The binder covered a surface formed by the target's N-terminus and first helix, the loop that follows, and the end of a later helix. The target was a helix-turn-helix (HTH) domain-containing protein from Eubacteriales, and the binder was a nanobody (VHH).

Target sequence: MEIFTSALYNALGVGHKNAQTRRELCKRLGCSDRMLRKGIEILRLDYAILSRDDGKGYYLPETTDAGRADAKRWSKRQDRRVQAIRAAQAGALKFATGWKEPKGIYGQISMFRDGGQRDGEGTEGKRKARRA

Starting nanobody: EVQLVESGGGLVQPGGSLTLSCAASGSISSFDIMAWYRQAPGKKRELVAGIKSGGGTDYMDSVKGRFTISRDNAKNSVYLQMNSLRAEDTAVYYCAAFKFRDGSGLPAKVYWGQGTLVTVSS

Predicted complex (target, then binder):
Amino acid sequence: MEIFTSALYNALGVGHKNAQTRRELCKRLGCSDRMLRKGIEILRLDYAILSRDDGKGYYLPETTDAGRADAKRWSKRQDRRVQAIRAAQAGALKFATGWKEPKGIYGQISMFRDGGQRDGEGTEGKRKARRA
Amino acid sequence: EVQLVESGGGLVQPGGSLTLSCAASGSISSFDIMAWYRQAPGKKRELVAGIKSGGGTDYMDSVKGRFTISRDNAKNSVYLQMNSLRAEDTAVYYCAAFKFRDGSGLPAKVYWGQGTLVTVSS
């Protein structure tokens, strides 16, 4: 695995303009997509390997202030994705602990509002996505 | 521009041995890594063994102790000694040459041979 990760690291271009897709890298290195993704994962433990915003390529940041800023922006994008995933799981985690879902959005249950738990007419059970 | 030509493939019985050779049209001392890959029918190409210019080697687990990669800079050649061959070693074997990235920021070039067939069957 050390030889492959060495080859992979050196097959990556430096700077945004030298980004390569997974397909291009697999062809260059003679490897499967799974092997490439594993290699990227291993290298990312110790090296900055960035991807373009459009998801269409991997590259190494330049060793300049611009490259460091690029790495910070990439890292911030990943943090936002993590936070979005955590937010999306909130309902399932509440359900798993026995928390009672609000009932007001989908119908009136006049017999209770909370309880252990019962209600569902709450405001938080808001409909799915505004954007999708 | 650099060409890699594999040779030494053939039909061999299980438990047998075979030596593959990879001849380069240019100096192999300019490459940081030389490697052997293989591709069995219906499968993806996989790295079998690699050798760094400094002599360090690495092998896939299933061939450790059976295969030995070596290089001869004077002959511009890389070898794969295959011992204790098994049916699952049947594949087309490819030579590859890698350079480390220079200071330009461009990706390092990778060169491939055309392959040599190894068949292990009783």

Numbering runs sequentially along each chain and follows no antibody scheme. At the start, the nanobody's first two binding loops, CDR1 and CDR2, met the target between Met1 and Ala7. CDR3 followed the target from Ala7 to Val14 and reached Asn18, Gln20 and Arg28, while the framework touched target Phe4, Leu29, Gly30 and Ser32. All structures were predicted, and every binding outcome was computed from them rather than measured.

## Design 1: K52F

Lys52 in CDR2, which formed a salt bridge with target Glu2 and lay against Ile3, was replaced with phenylalanine. The variant was predicted to bind better and became the working design. The ring contacted target Glu2, Ile3 and Ser6, and binder Asp58 gained a hydrogen bond to the Ile3 backbone. Broader packing on the helix apparently outweighed the lost charge pair.

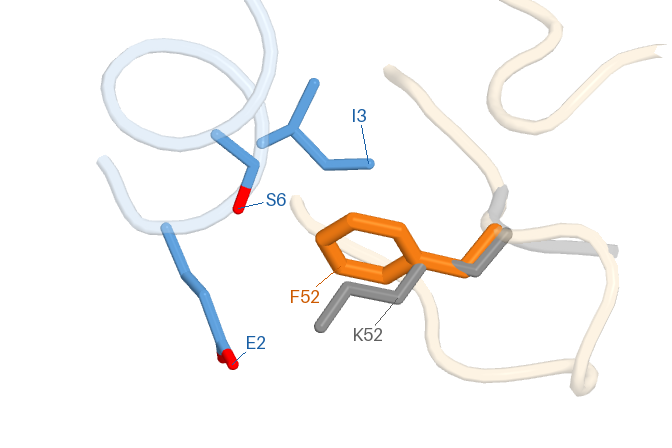
K52F is shown with the old side chain in gray, the new one in orange, and target Glu2, Ile3 and Ser6 in blue. Each close-up shows one of several predicted models, with close polar atoms joined by dashes; only those that persist from model to model count as bonds in the text.

## Design 2: F100M

Methionine replaced CDR3 Phe100, whose ring rested on target Asn10. Predicted binding was about the same, and the working design was unchanged. Met100 only grazed Asn10, while other binder residues gained some contacts and lost others. The ring therefore seemed dispensable.

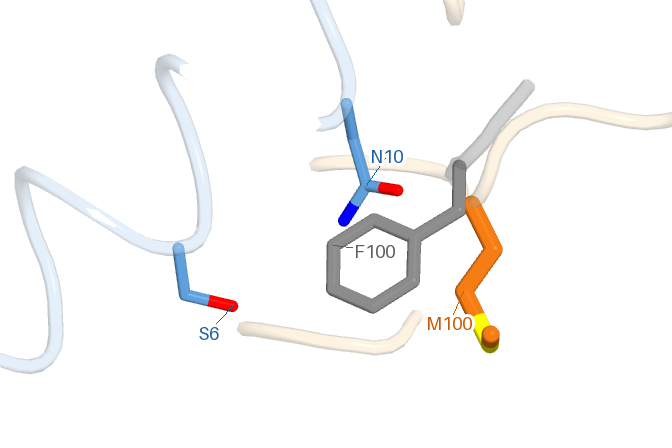
F100M is shown with target Ser6 and Asn10.

## Design 3: F98W

Phe98 in CDR3, seated against target Ala7, Asn10 and Ala11, was enlarged to tryptophan. This design was predicted to bind worse than the working design and was dropped. Of those contacts, Trp98 kept only Ala7, suggesting that the larger ring fitted this part of the helix less closely.

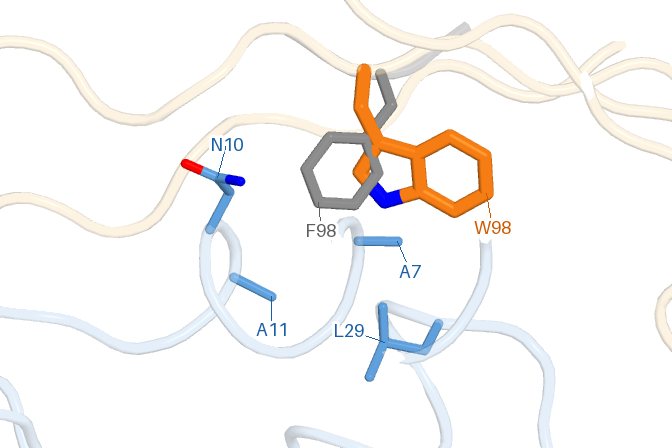
F98W is shown with target Ala7, Asn10, Ala11 and Leu29.

## Design 4: F52L

Leucine took the place of binder Phe52, which spanned target Glu2, Ile3 and Ser6. Predicted binding was far worse, so phenylalanine stayed. Leu52 reached only Ile3, and binder Leu47 lost its own contact with that residue. Hydrophobic character alone appeared insufficient without the ring's broad face.

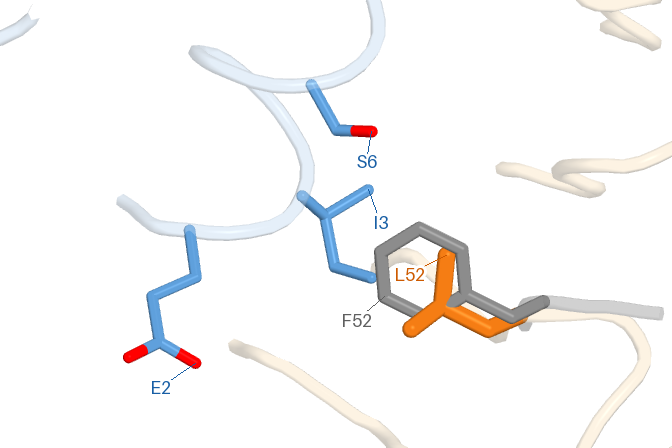
F52L is shown with target Glu2, Ile3 and Ser6.

## Design 5: G50F

Gly50 in CDR2, in marginal contact with target Ile3, was changed to phenylalanine. The result was predicted to bind far worse than the working design and was discarded. The nanobody could no longer be placed reliably on the target. Glycine probably left room for Ile3 that a ring would occupy.

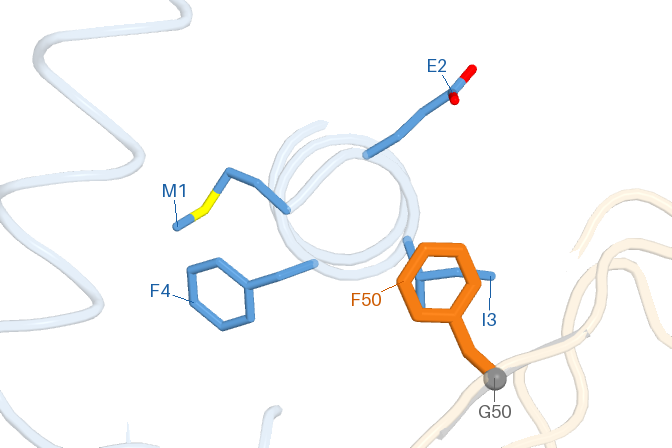
G50F is laid onto the earlier design's pose, with target Met1, Glu2, Ile3 and Phe4.

## Design 6: F52N

Binder Phe52, lying across target Glu2, Ile3 and Ser6, was next replaced with asparagine. The variant was predicted to bind far worse and was not kept. Asn52 merely brushed Ile3, and binder Leu47 lost its contact there. As with leucine, the shorter side chain seemed unable to cover the start of the helix.

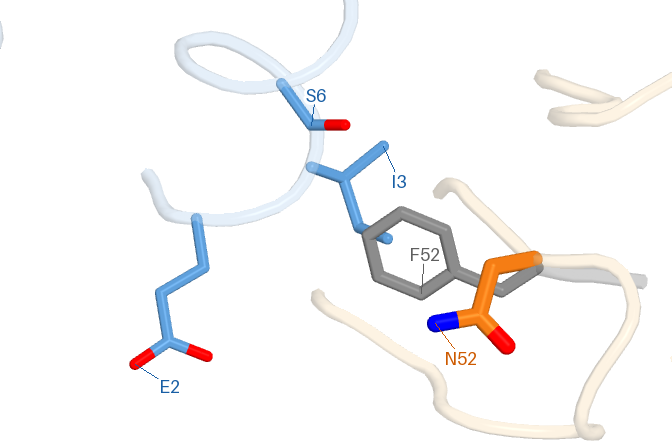
F52N is shown with target Glu2, Ile3 and Ser6.

## Design 7: G105D, L106I and A108M

Three CDR3 residues changed together. The Gly105 backbone had hydrogen-bonded to target Val14 and Asn18, and Leu106 had lightly touched Gly13 and Asn18. Binder Ala108 had sat against target Asn10, with its backbone bonded to Asn10 and Arg28.

The combination was predicted to bind far worse, and the working design stood. No dependable model of the complex emerged. Larger side chains at 105 and 108 may have prevented the close backbone approach, but no single replacement could be blamed.

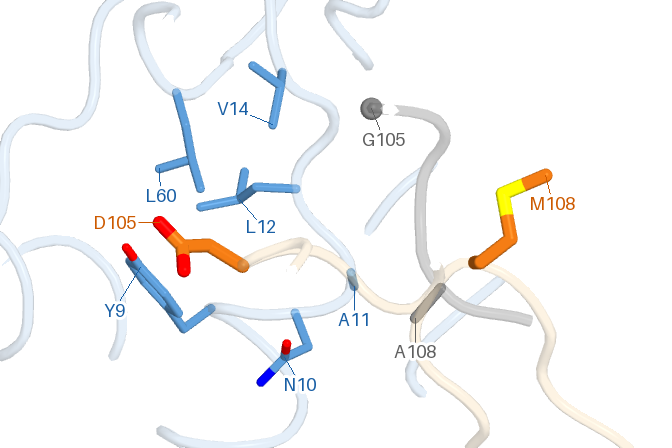
G105D and A108M are laid onto the earlier design's pose, with target Tyr9 to Leu12, Val14 and Leu60.

## Design 8: P107R

Arginine replaced CDR3 Pro107, which nestled against target Gly13, Gln20 and Arg28. Binding was predicted to be far worse, and proline was retained. The binding orientation became uncertain. Plausibly, the loop lost proline's rigidity while gaining a long, positive side chain close to target Arg28.

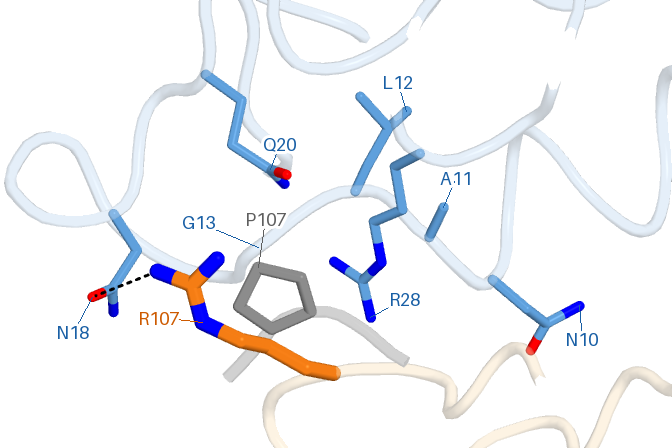
P107R is shown with target Asn10 to Gly13, Asn18, Gln20 and Arg28.

## Design 9: R101V

Arg101 in CDR3 hydrogen-bonded to the backbone of target Tyr9, Asn10 and Leu12 and lay against Asn10 and Val14. With valine there, the nanobody was predicted to bind far worse, so arginine stayed. The complex had no well-defined arrangement, probably because valine has neither the reach nor the side-chain donors to engage the target's backbone carbonyls.

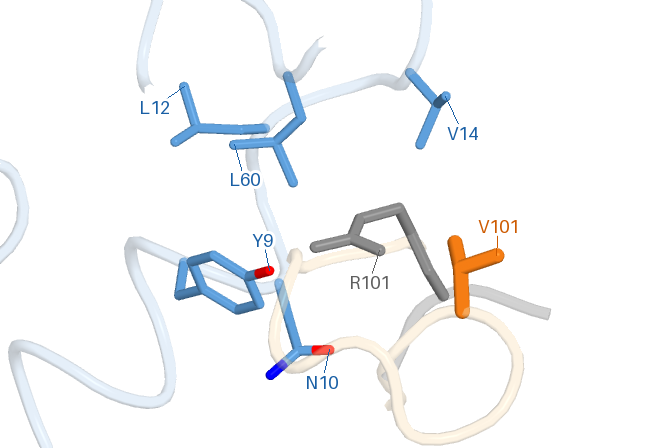
R101V is laid onto the earlier design's pose, with target Tyr9, Asn10, Leu12, Val14 and Leu60.

## Design 10: F98N, F100W and G105Y

Before these CDR3 replacements, Phe98 contacted target Ala7, Asn10 and Ala11, Phe100 rested on target Asn10, and the Gly105 backbone bonded to target Val14 and Asn18. The triple variant was predicted to bind far worse than the working design and was set aside. Its position on the target was unresolved. Lost packing at 98 or added bulk at 100 or 105 could each have contributed.

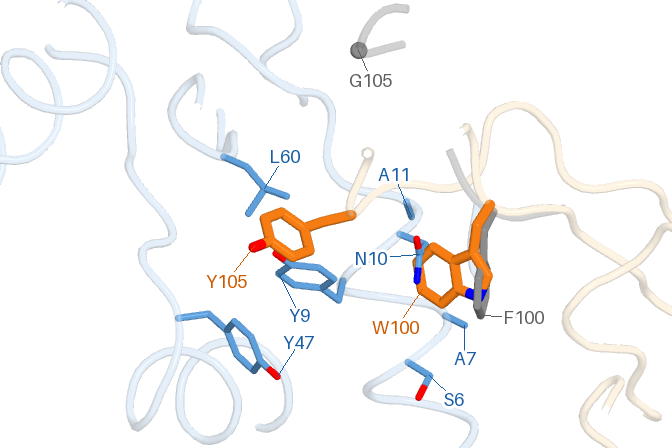
G105Y and F100W are laid onto the earlier design's pose, with target Ser6, Ala7, Tyr9 to Ala11, Tyr47 and Leu60.

## Design 11: I51M, D58E and F100M

In CDR2, Ile51 only skimmed target Ile3, whereas Asp58 hydrogen-bonded to the backbone of target Met1, Glu2 and Ile3 and leaned on Ile3. In CDR3, Phe100 contacted target Asn10. With all three replaced, the nanobody was predicted to bind better and became the working design, still carrying K52F.

Glu58 preserved the hydrogen bonds and added packing against target Met1, while Met51 and Met100 made only faint contact. Elsewhere, binder Trp112 gained a hydrogen bond to the target Arg28 backbone, and Arg101 and Pro107 reached target Tyr9 and Ala11, respectively. Framework Tyr37 and Leu47 lost some packing. Glutamate's extra length may have suited the N-terminus, but it was not tested alone. Only F100M had been, with little effect.

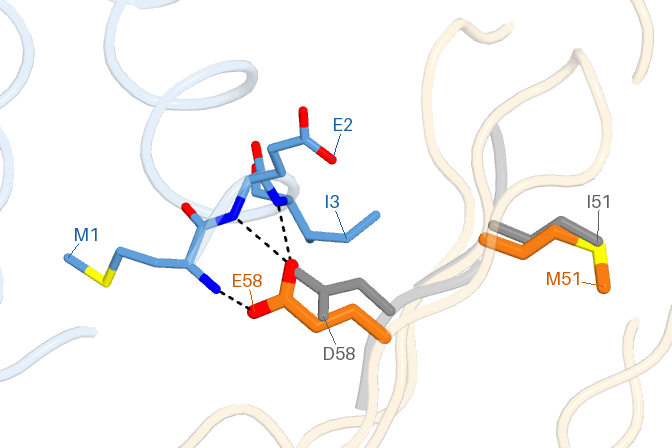
D58E and I51M are shown with target Met1, Glu2 and Ile3.

## Design 12: R101L

Leucine replaced binder Arg101, which bonded to the backbone of target Tyr9 and Leu12 and lay along Tyr9 and Asn10. Predicted binding was far worse than for the working design, which was kept. No trustworthy placement was found. Together with valine, this suggested that a nonpolar side chain could not substitute for arginine's hydrogen bonds.

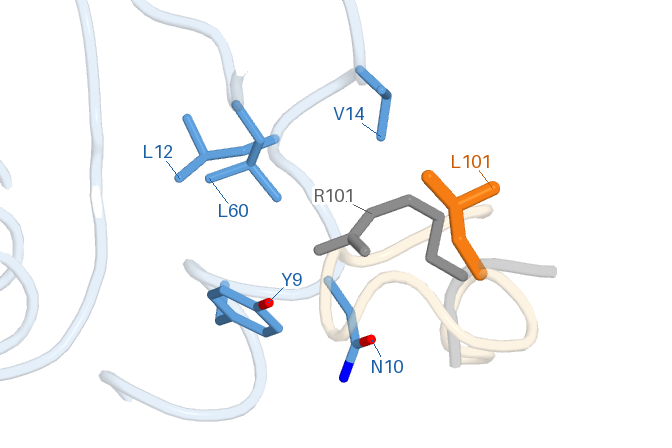
R101L is laid onto the earlier design's pose, with target Tyr9, Asn10, Leu12, Val14 and Leu60.

## Design 13: G105I

Binder Gly105, whose backbone bonded to target Val14 and Asn18, became isoleucine. This variant was predicted to bind far worse and was dropped. Ile105 kept the Val14 bond and added packing there, but the Asn18 bond disappeared, as did contact between binder Arg101 and target Tyr9. These modest changes did not fully explain so large a decline. A branched residue may have strained a turn that suited glycine.

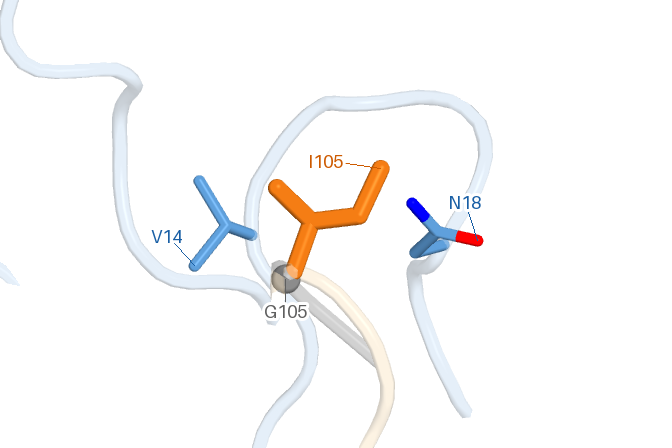
G105I is shown with target Val14 and Asn18.

## Design 14: E58N

Asparagine replaced binder Glu58, which bonded to the backbone of target Met1, Glu2 and Ile3 and pressed against Met1 and Ile3. The nanobody was predicted to bind far worse, so glutamate remained. New contacts could not be assigned reliably. The start of a helix exposes backbone NH groups and a partial positive charge, which likely favored aspartate or glutamate over a neutral amide.

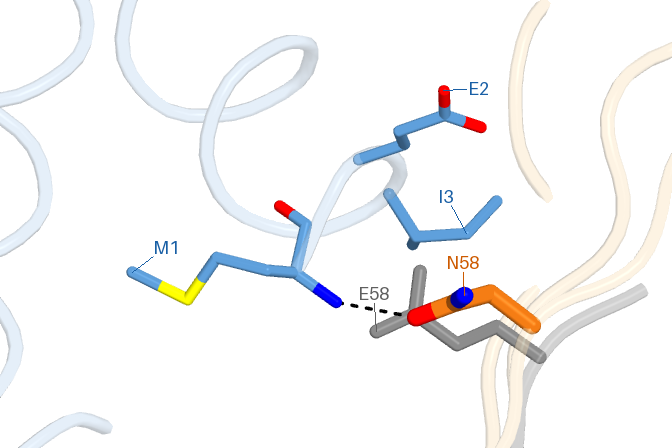
E58N is shown with target Met1, Glu2 and Ile3.

## Design 15: M51Y

Binder Met51, scarcely in contact with target Ile3, was exchanged for tyrosine. The design was predicted to bind worse, and methionine stayed. Tyr51 was just as peripheral, although binder Arg101 lost contact with target Tyr9. The local contacts offered no explanation, and the ring may have acted indirectly on the shape of CDR2.

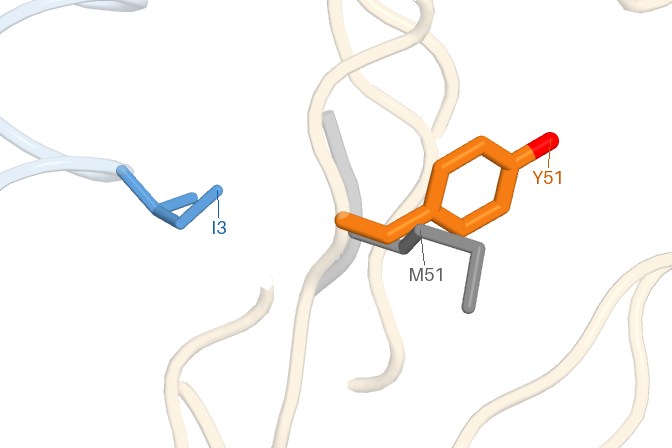
M51Y is shown with target Ile3.

## Design 16: G50R

Arginine was introduced at binder Gly50, which lay just within reach of target Ile3. Far worse binding was predicted, leaving the working design in place. The modelled complex was too uncertain to interpret. Since arginine and phenylalanine fared alike despite their different chemistry, crowding was the likely cause.

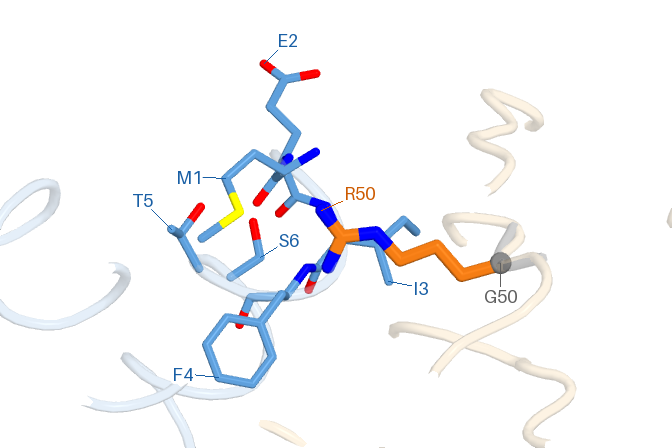
G50R is laid onto the earlier design's pose, with target Met1 to Ser6.

## Design 17: K109D

Lys109 in CDR3, which had no consistent contact with the target, was replaced with aspartate. This variant was predicted to bind better and became the working design. Asp109 only grazed target Arg28, but the neighboring Ala108 backbone gained a hydrogen bond to that residue. Binder Arg101 traded packing against target Tyr9 for Val14, and Pro107 lost contact with target Ala11. Reversing the charge near Arg28 probably eased the loop's approach, even without a salt bridge.

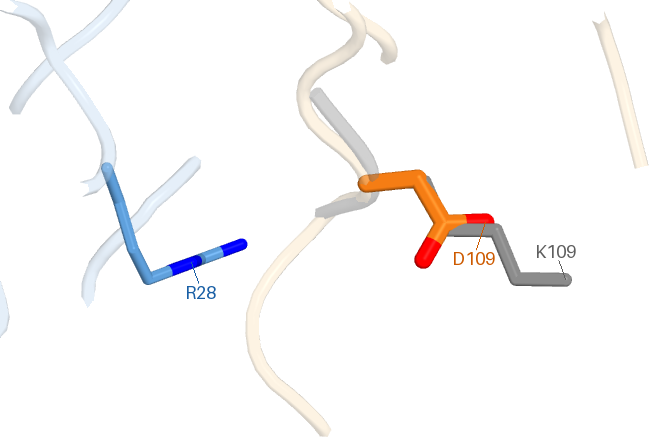
K109D is shown with target Arg28.

## Design 18: P107D

Aspartate replaced binder Pro107, which sat against target Gly13 and Gln20. The variant was predicted to bind far worse and was not carried forward. It settled into no reliable orientation. With both charges disfavored here, proline's compact, nonpolar ring and its restraint on the backbone seemed to be what mattered.

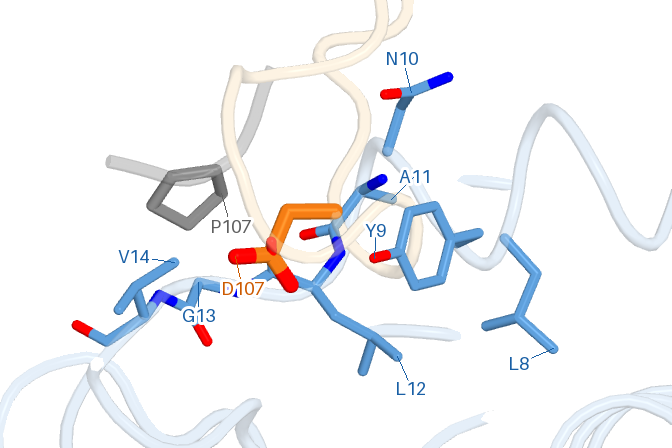
P107D is laid onto the earlier design's pose, with target Leu8 to Val14.

## The final design and the target's preferences

Design 17 was the best overall. It carried I51M, K52F, D58E, F100M and K109D, had a confidently modelled interface, and was predicted to bind far better than the starting nanobody.

Final sequence: EVQLVESGGGLVQPGGSLTLSCAASGSISSFDIMAWYRQAPGKKRELVAGMFSGGGTEYMDSVKGRFTISRDNAKNSVYLQMNSLRAEDTAVYYCAAFKMRDGSGLPADVYWGQGTLVTVSS

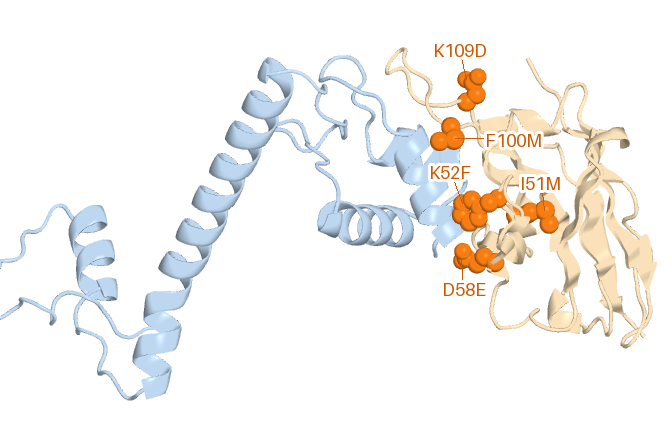
The whole final complex is shown with the target in pale blue, the binder in pale orange, and side chains that differ from the start as orange spheres.

At the target's N-terminal helix, the predictions favored an acidic residue at binder position 58 to accept backbone hydrogen bonds, phenylalanine at 52 to cover target Glu2, Ile3 and Ser6, and phenylalanine over tryptophan at 98, against target Ala7. Along the following loop, they favored binder Arg101 for its bonds to the target backbone, with Gly105 and Pro107 allowing a close fit. Near target Arg28, they preferred aspartate to lysine at 109. Binder Ile33, Lys44, Leu47, Ala108, Val110 and Trp112 completed the interface but were never varied alone, while position 100 accepted either phenylalanine or methionine.

The predictions argued against bulk at binder Gly50 or Gly105, tyrosine at 51, shorter nonaromatic side chains at 52, a neutral amide at 58, aliphatic residues at 101, and either charge at 107.